Shaping a nanobody against a putative protein from Hexamita inflata

A phenylalanine on one of the target's strands marks this site, in a nonpolar patch that also takes in a helix near the start of the chain and a strand near its end. The target is a putative protein from Hexamita inflata, and the binder is a nanobody with three binding loops, CDR1 to CDR3. All structures and outcomes here are computed predictions, and none is an experimental measurement.

Target sequence: MNSSPFDLLQETITDNARLKILLRSNQQIEGELKSYDRHFNLMLVNAIVNGEQKKNYFLRGDNVIFIQKINM

Starting nanobody: QVQLVESGGGLVQAGGSLRLSCAASGSNSTDDWMGWYRQAPGKQRELVATISYHRDAIYADSVKGRFTISRDNAKNTVYLQMNSLKPEDTAVYYCRHILGLLYVLEFYWGQGTQVTVSS

Folding the sequences together gives this model.
């Protein structure tokens, strides 16, 4: 069980799992987490952004309202 | 559902102090981070300070030594003590609550409270 929000993000990297992310703009993003920082800025690879594939996609942490680990 | 109520903003002279409070309701989680972000006119929202349920704190470099974050877990309330305030600290301060659930993170924002530091 995760005891902090950073544990979930680190687990995602360790497991090569994908994240589903909802932004304040109501935009939905899915992708593999490559890196994160303590501001919850996220670097995604192999991302799907509103149905379009992106090789790399950077998300600012202040726009994030929901993160779900998927592919478990 | 979580609701966040901020208070304690206002106008203060440079060198002065303010204490912000943010009370969270509708959450019983003991696996969370609460904190403060700020947004100055024409700038993007930036992290100021955040604190875990276990009182592990993280600060932006620009506020270290001047601001102190703390929390009262019984009241589900986070505080930001702001000392030695500068005009550059002028911004809307937003409370943020980050809730960790199994395989899910939920992020909540307060409505914001204005802090204005006059020279």
């Amino acid at each position: 069980m995760n005891s902090s929000p950073f544990d979930l993000l680190q687990e995602t990297i360790t497991d090569n799992a994908r994240l589903k992310i909802l932004l304040r703009s109501n935009q939905q993003i899915e992708g593999e987490l490559k890196s994160y920082d303590r501001h919850f800025n996220l670097m995604l690879v192999n991302a799907i952004v509103n149905g379009e594939q992106k090789k790399n996609y950077f998300l600012r942490g202040d726009n994030v309202i929901f993160i779900q680990k998927i592919n478990m | 559902q979580v609701q966040l109520v901020e208070s304690g903003g206002g106008l203060v002279q440079a060198g002065g102090s303010l204490r912000l409070s943010c009370a969270a309701s509708g959450s019983n989680s003991t696996d969370d981070w609460m904190g403060w972000y700020r947004q100055a006119p024409g700038k993007q929202r930036e992290l100021v300070a955040t604190i875990s349920y276990h009182r592990d704190a993280i600060y932006a470099d620009s506020v270290k030594g001047r601001f102190t974050i703390s929390r009262d877990n019984a009241k589900n309330t986070v505080y930001l003590q702001m000392n030695s305030l500068k005009p550059e600290d002028t911004a809307v301060y937003y409370c943020r609550h980050i809730l960790g659930l199994l395989y899910v993170l939920e992020f909540y924002w307060g409505q914001g409270t204005q802090v204005t530091v006059s020279s």

Residues are numbered sequentially along each chain, not by an antibody scheme. Each step makes substitutions in the baseline, the best nanobody so far, and is compared with it.

What does I98L do in CDR3? It ranks worse. Leucine still touches target Pro5 and Phe40, but binder Arg96 loses its hydrogen bonds to the backbone of target Gly61 and Val64. The different branching may shift the loop.

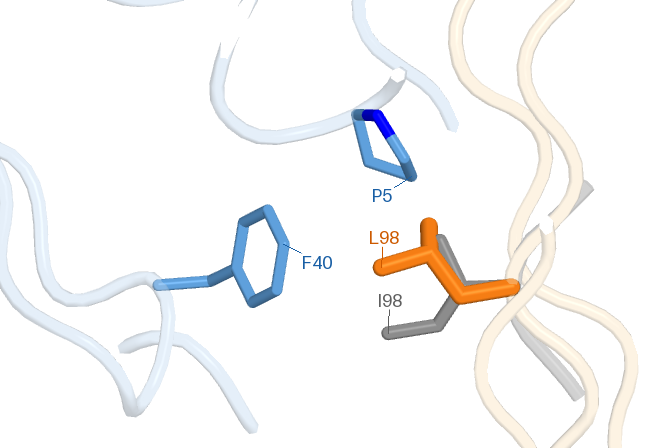
I98L beside target Pro5 and Phe40, with the old side chain gray, the new one orange and target residues blue. The close-ups each come from a single predicted structure, whose polar contacts are dashed; the text goes by what most predictions agree on, which may be fewer bonds.

How does V104I+L105G fare? It ranks far worse, and no reliable complex is predicted. In the baseline, binder Val104 rests on target Phe66 and Gln68, while binder Leu105 nestles among target Pro5, Leu8, Leu9 and Ile67. Glycine would leave that nonpolar patch uncovered, a likely cause, though the pair is not separated.

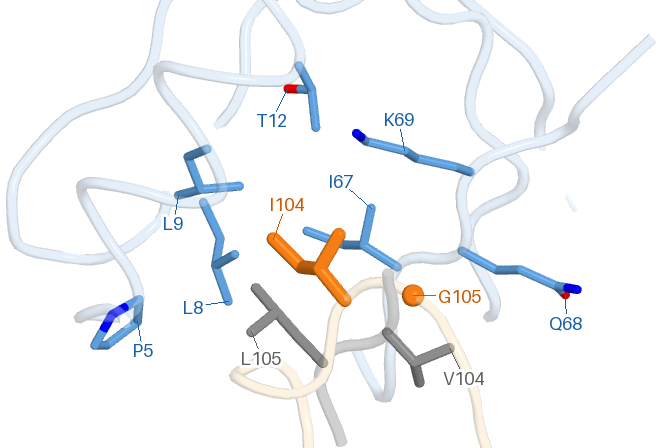
V104I+L105G with target Pro5, Leu8, Leu9, Ile67 and Gln68.

What comes of D31N+Y103D? The design ranks better and becomes the baseline. In CDR1, Asn31 keeps the contact with target Ser3 and adds a hydrogen bond to the backbone of target Ser4. In CDR3, Asp103 gives up the tyrosine's packing against target Lys69, retains the backbone bond to it, and gains a hydrogen bond to target Asn71. The new bonds may outweigh any repulsion from nearby target Glu11, but neither substitution can be credited alone.

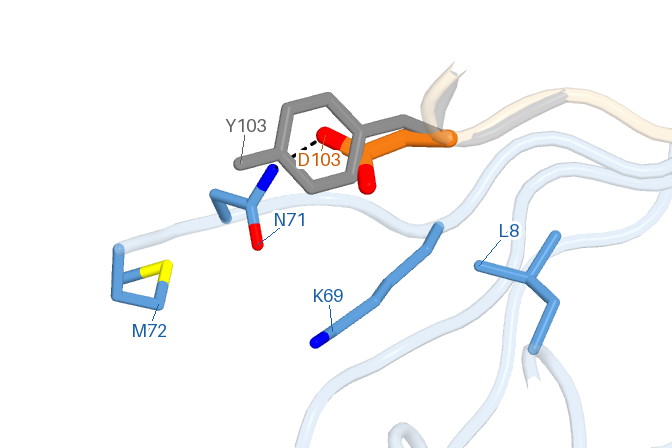
Y103D with target Leu8, Lys69 and Asn71.

What happens with L105F? The ranking is far worse, and the nanobody cannot be placed with confidence. Phenylalanine is nonpolar like leucine, so the space between the target's helix and its Ile67 probably selects for shape too, and suits a broad, rigid ring poorly.

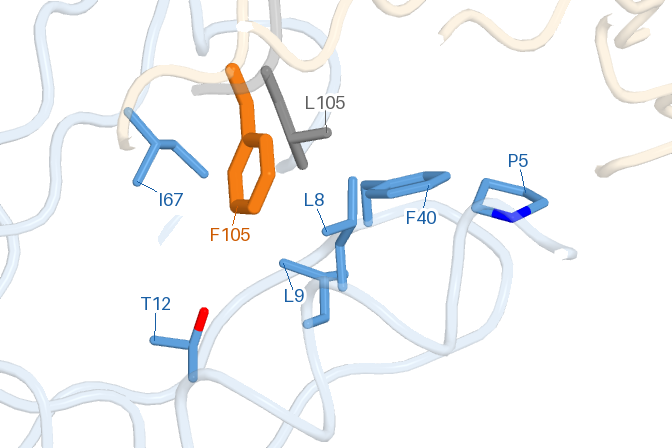
L105F among target Pro5, Leu8, Leu9 and Ile67.

Where does I98V+F107Y land? It ranks far worse, with no dependable binding geometry. Baseline Phe107 lies against target Phe40, Val64, Ile65 and Ile67, and tyrosine brings a hydroxyl into those oily surroundings. Valine meanwhile shortens the side chain that meets target Pro5 and Phe40. Either could contribute.

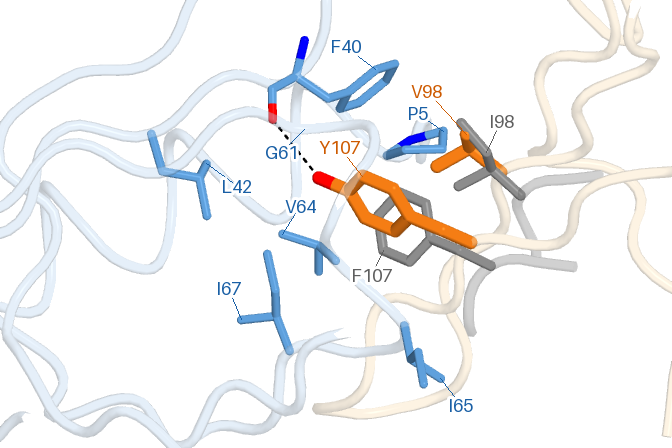
I98V+F107Y with target Pro5, Phe40, Val64, Ile65 and Ile67.

What does H54Y+I58D do in CDR2? This pair ranks better and is carried forward. Binder His54 only grazes target Ser3, whereas the tyrosine rests against target Asn2. Binder Ile58 simply leans on target Arg38, whereas the aspartate forms a salt bridge with it. Matching that positive charge plausibly helps, although the tyrosine may share the credit.

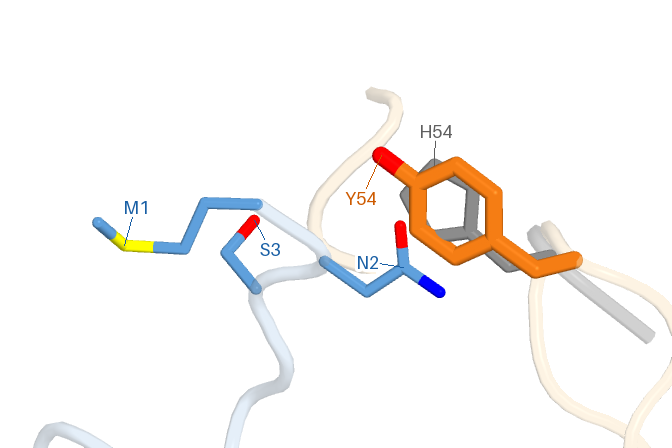
H54Y near target Met1, Asn2 and Ser3.

How does L105R+F107E compare? It ranks far worse, leaving the complex uncertain. The binder's leucine and phenylalanine both cover nonpolar side chains, including target Ile67. Burying charges there would mean stripping away their water, probably with little in return.

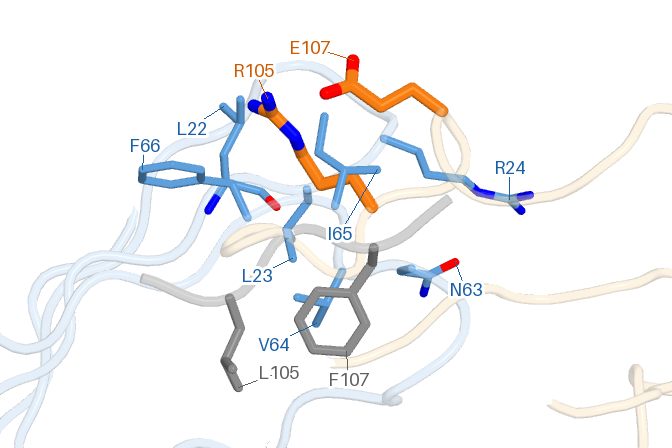
L105R+F107E laid onto the earlier design's pose, with target Arg24, Val64, Ile65 and Phe66.

What follows from D32L+L105Y? The result ranks far worse. Binder Tyr105 keeps the backbone bond to target Ile67 and adds hydrogen bonds to the backbone of target Ser4 and Leu8, but loses the leucine's packing against target Leu9 and Ile67. In CDR1, Leu32 meets target Ser3, where the aspartate only brushes target Pro5. Binder Asn31 also lets go of target Ser4, and binder Trp33 of target Phe6. The new bonds apparently do not repay the disturbed fit.

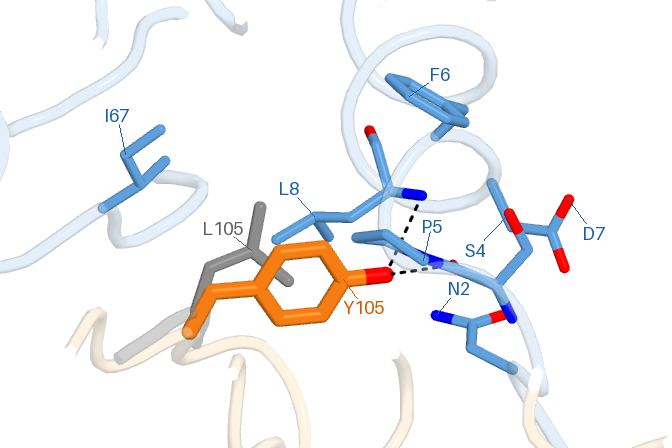
L105Y with target Ser4, Pro5, Leu8 and Ile67.

What about D58Q+L105N? It ranks far worse and yields no trustworthy placement. Neutral glutamine cannot keep the salt bridge to target Arg38, and asparagine puts a polar amide where leucine meets the target's helix. Both losses may count.

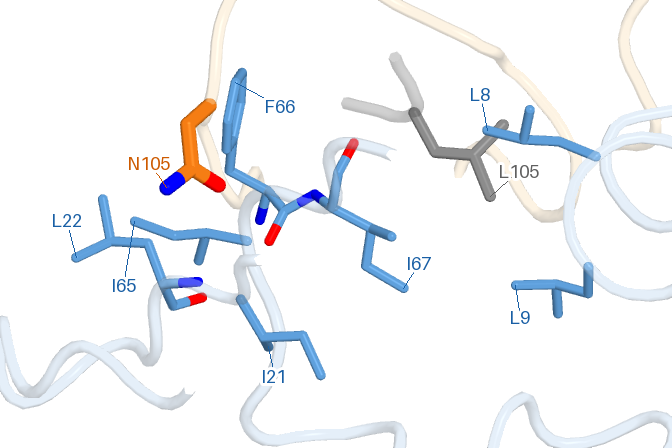
L105N laid onto the earlier design's pose, with target Leu8, Leu9 and Ile67.

How does Y54V+I98M turn out? This design ranks worse. Binder position 54 trades target Asn2 for Met1, while binder Met98 holds target Phe40 but loses the isoleucine's contact with target Pro5. A flexible methionine may span the two less well, though the lost tyrosine could also matter.

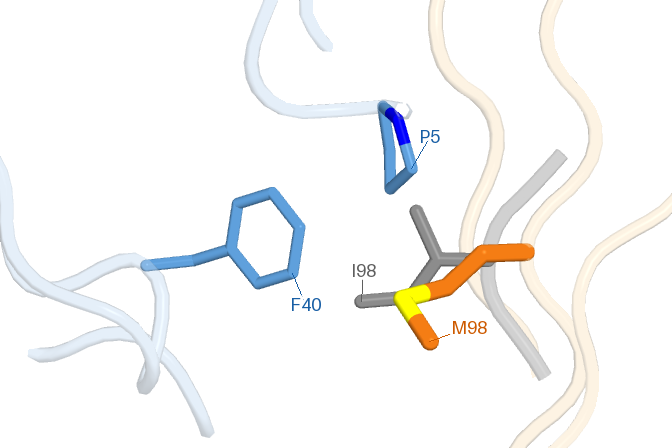
I98M beside target Pro5 and Phe40.

What is the effect of I98F+D103Q? The pair ranks far worse, without a convincing complex. A ring may crowd the spot where isoleucine meets target Pro5 and Phe40. Glutamine removes the like charge near target Glu11, but its extra length might disturb the bond to target Asn71.

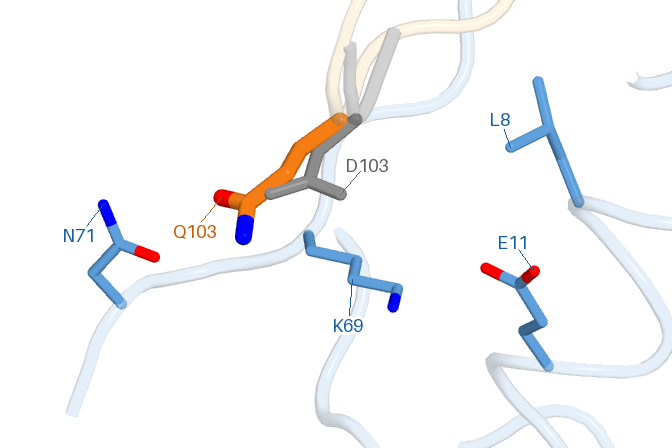
D103Q with target Glu11, Lys69 and Asn71.

Where does L105N+E106L stand? It ranks far worse, and its position on the target is unresolved. Baseline Glu106 only skims target Ile65 and Phe66. Neighboring side chains in an extended strand point opposite ways, so a leucine at binder position 106 is unlikely to replace the one lost at 105.

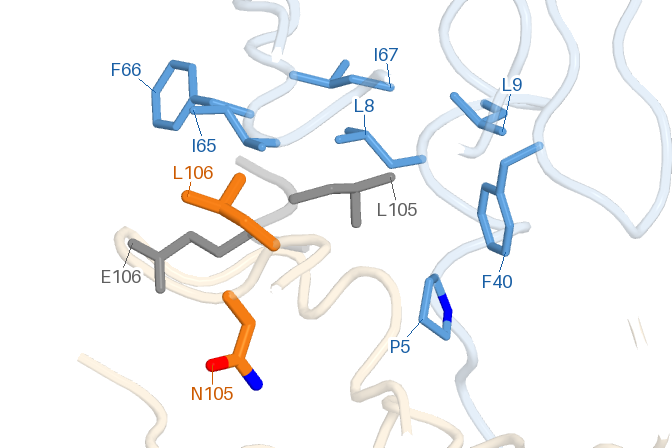
L105N+E106L laid onto the earlier design's pose, with target Leu8, Leu9, Ile65, Phe66 and Ile67.

What does F107H do? It ranks far worse, with no reliable docking. Histidine keeps a flat ring but is smaller and more polar, which probably makes it a poor partner for target Phe40, Val64, Ile65 and Ile67.

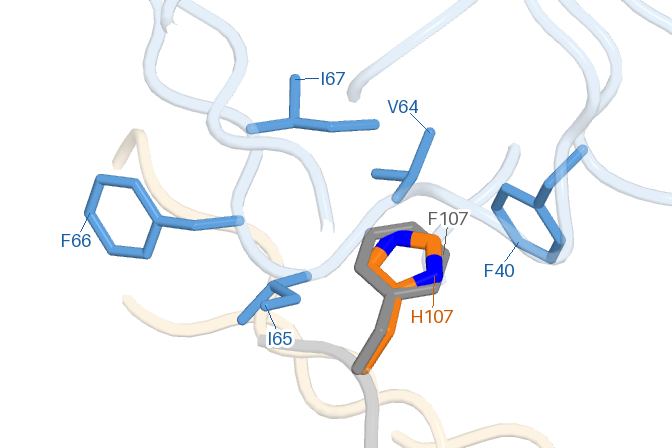
F107H among target Phe40, Val64, Ile65 and Ile67.

How does L105F+E106A perform? It ranks far worse, and no clear arrangement emerges. Trimming the lightly engaged glutamate does not rescue L105F, whose ring presumably still fits badly where leucine meets target Leu8, Leu9 and Ile67.

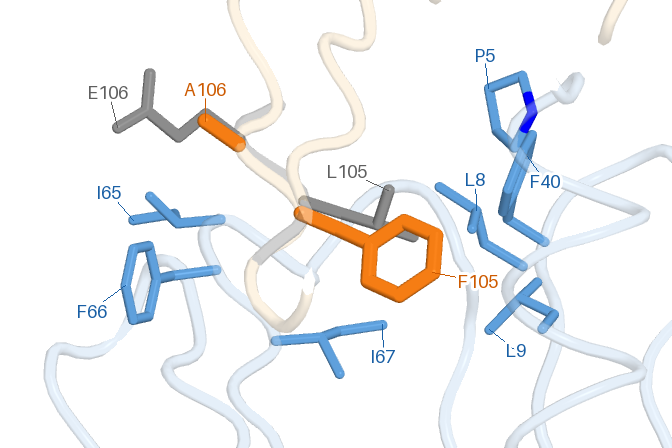
L105F+E106A with target Leu8, Leu9, Phe66 and Ile67.

What happens with F107Y alone? The design ranks far worse and has no confidently modelled complex. An added hydroxyl is thus enough, without the I98V that accompanies it earlier. Together with the histidine result, this suggests that the patch around target Phe40 and Val64 favors a wholly nonpolar ring.

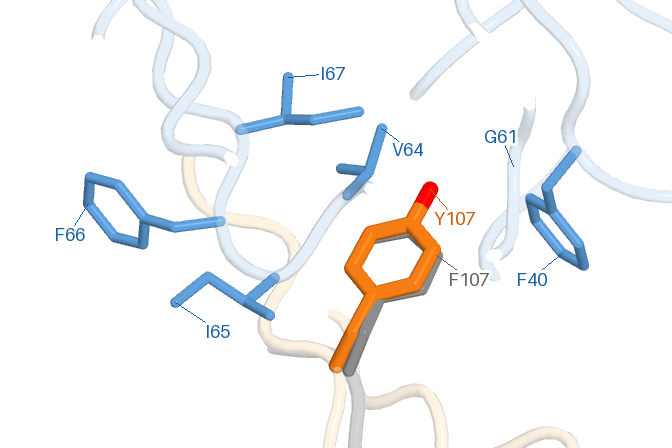
F107Y with target Phe40, Gly61, Val64 and Ile65.

What comes of N31S+D58I? It ranks far worse. Binder Ser31 scarcely reaches target Ser3 and lacks the asparagine's hydrogen bond to target Ser4. Binder Ile58 again touches target Arg38 without a salt bridge. These polar contacts seem valuable, though their separate shares are unknown.

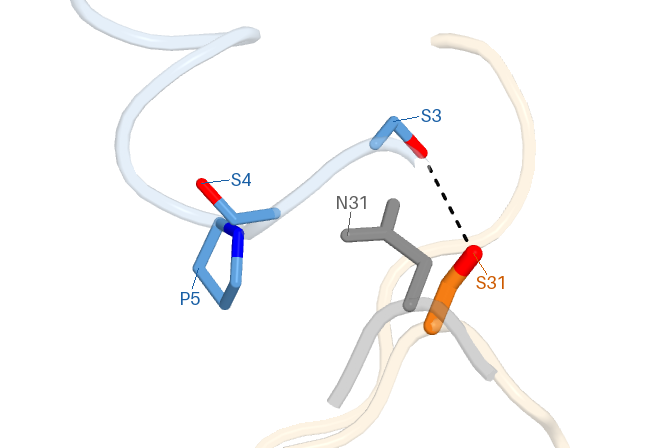
N31S near target Ser3, Ser4 and Pro5.

How does D32E+F107Y fare? Its ranking is far worse, and its binding geometry is uncertain. Baseline Asp32 hardly meets target Pro5, and lengthening it does not offset the tyrosine, which by itself already causes a large setback.

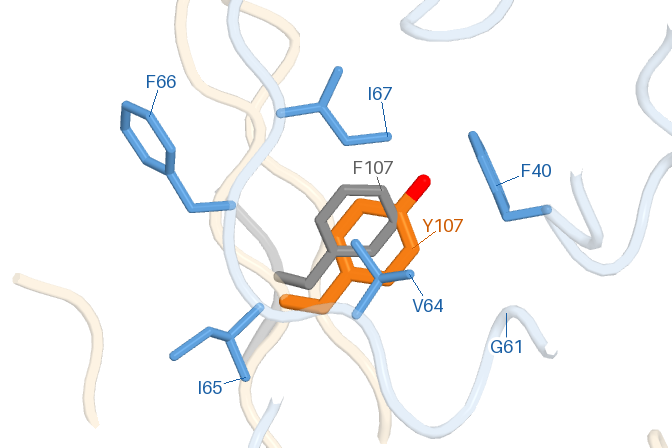
F107Y laid onto the earlier design's pose, with target Phe40, Val64, Ile65 and Ile67.

What does W33Y+V104L bring? It ranks worse. In CDR1, Trp33 of the baseline touches target Pro5, Phe6 and Phe40, and tyrosine loses Phe40. Binder Leu104 keeps the valine's partners, target Phe66 and Gln68. The lost contact is a possible cause, but an effect of the leucine cannot be excluded.

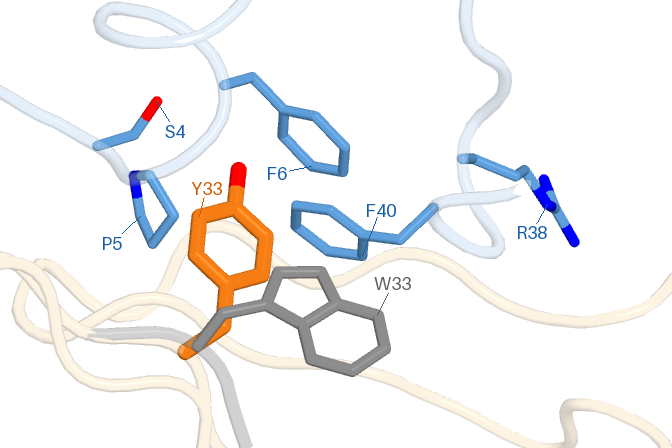
W33Y with target Pro5, Phe6 and Phe40.

How does W33I compare? It ranks better and becomes the baseline. Isoleucine touches target Pro5, Phe6 and Phe40 just as tryptophan does, so the contacts do not explain the gain. A compact nonpolar side chain may simply settle there more easily.

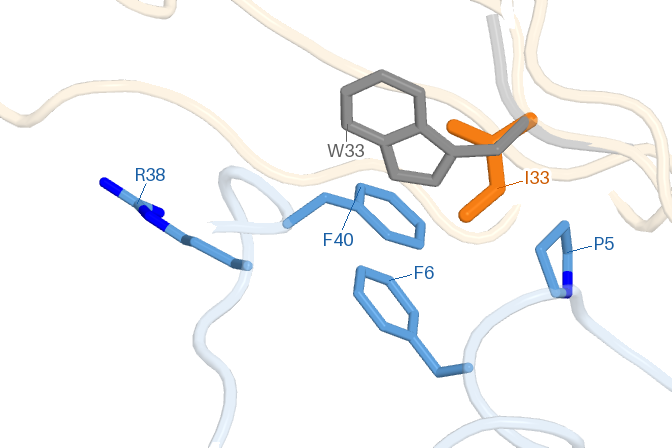
W33I with target Pro5, Phe6, Arg38 and Phe40.

The best design overall carries D31N+W33I+H54Y+I58D+Y103D. It ranks far better than the start, and its interface is predicted with confidence.

Final nanobody: QVQLVESGGGLVQAGGSLRLSCAASGSNSTNDIMGWYRQAPGKQRELVATISYYRDADYADSVKGRFTISRDNAKNTVYLQMNSLKPEDTAVYYCRHILGLLDVLEFYWGQGTQVTVSS

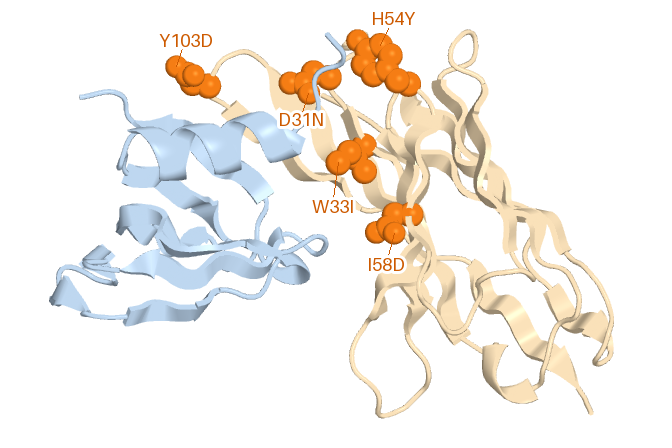
The whole final complex, with the target pale blue, the binder pale orange and side chains that differ from the start as orange spheres.

For this target, the predictions favor a CDR3 that runs alongside the target's strand, with binder positions 103, 105 and 107 pairing backbone to backbone with target Lys69, Ile67 and Ile65. Binder Leu105 and Phe107 supply the nonpolar core, and every design that replaces either ranks far worse. Isoleucine is the favored residue among those tried at binder positions 33 and 98, both against target Pro5 and Phe40.

Around that core, the predictions favor polar partners: binder Asn31 for the backbone of target Ser4, binder Asp103 for target Asn71, binder Tyr54 against target Asn2, and binder Asp58 opposite target Arg38. These arrive in pairs, so their individual worth is less certain. The predictions argue against rings at binder position 105 and polar rings at 107, and, from combined substitutions, against glycine or asparagine at 105, charges in the core, and giving up the polar contacts at 31 and 58 together.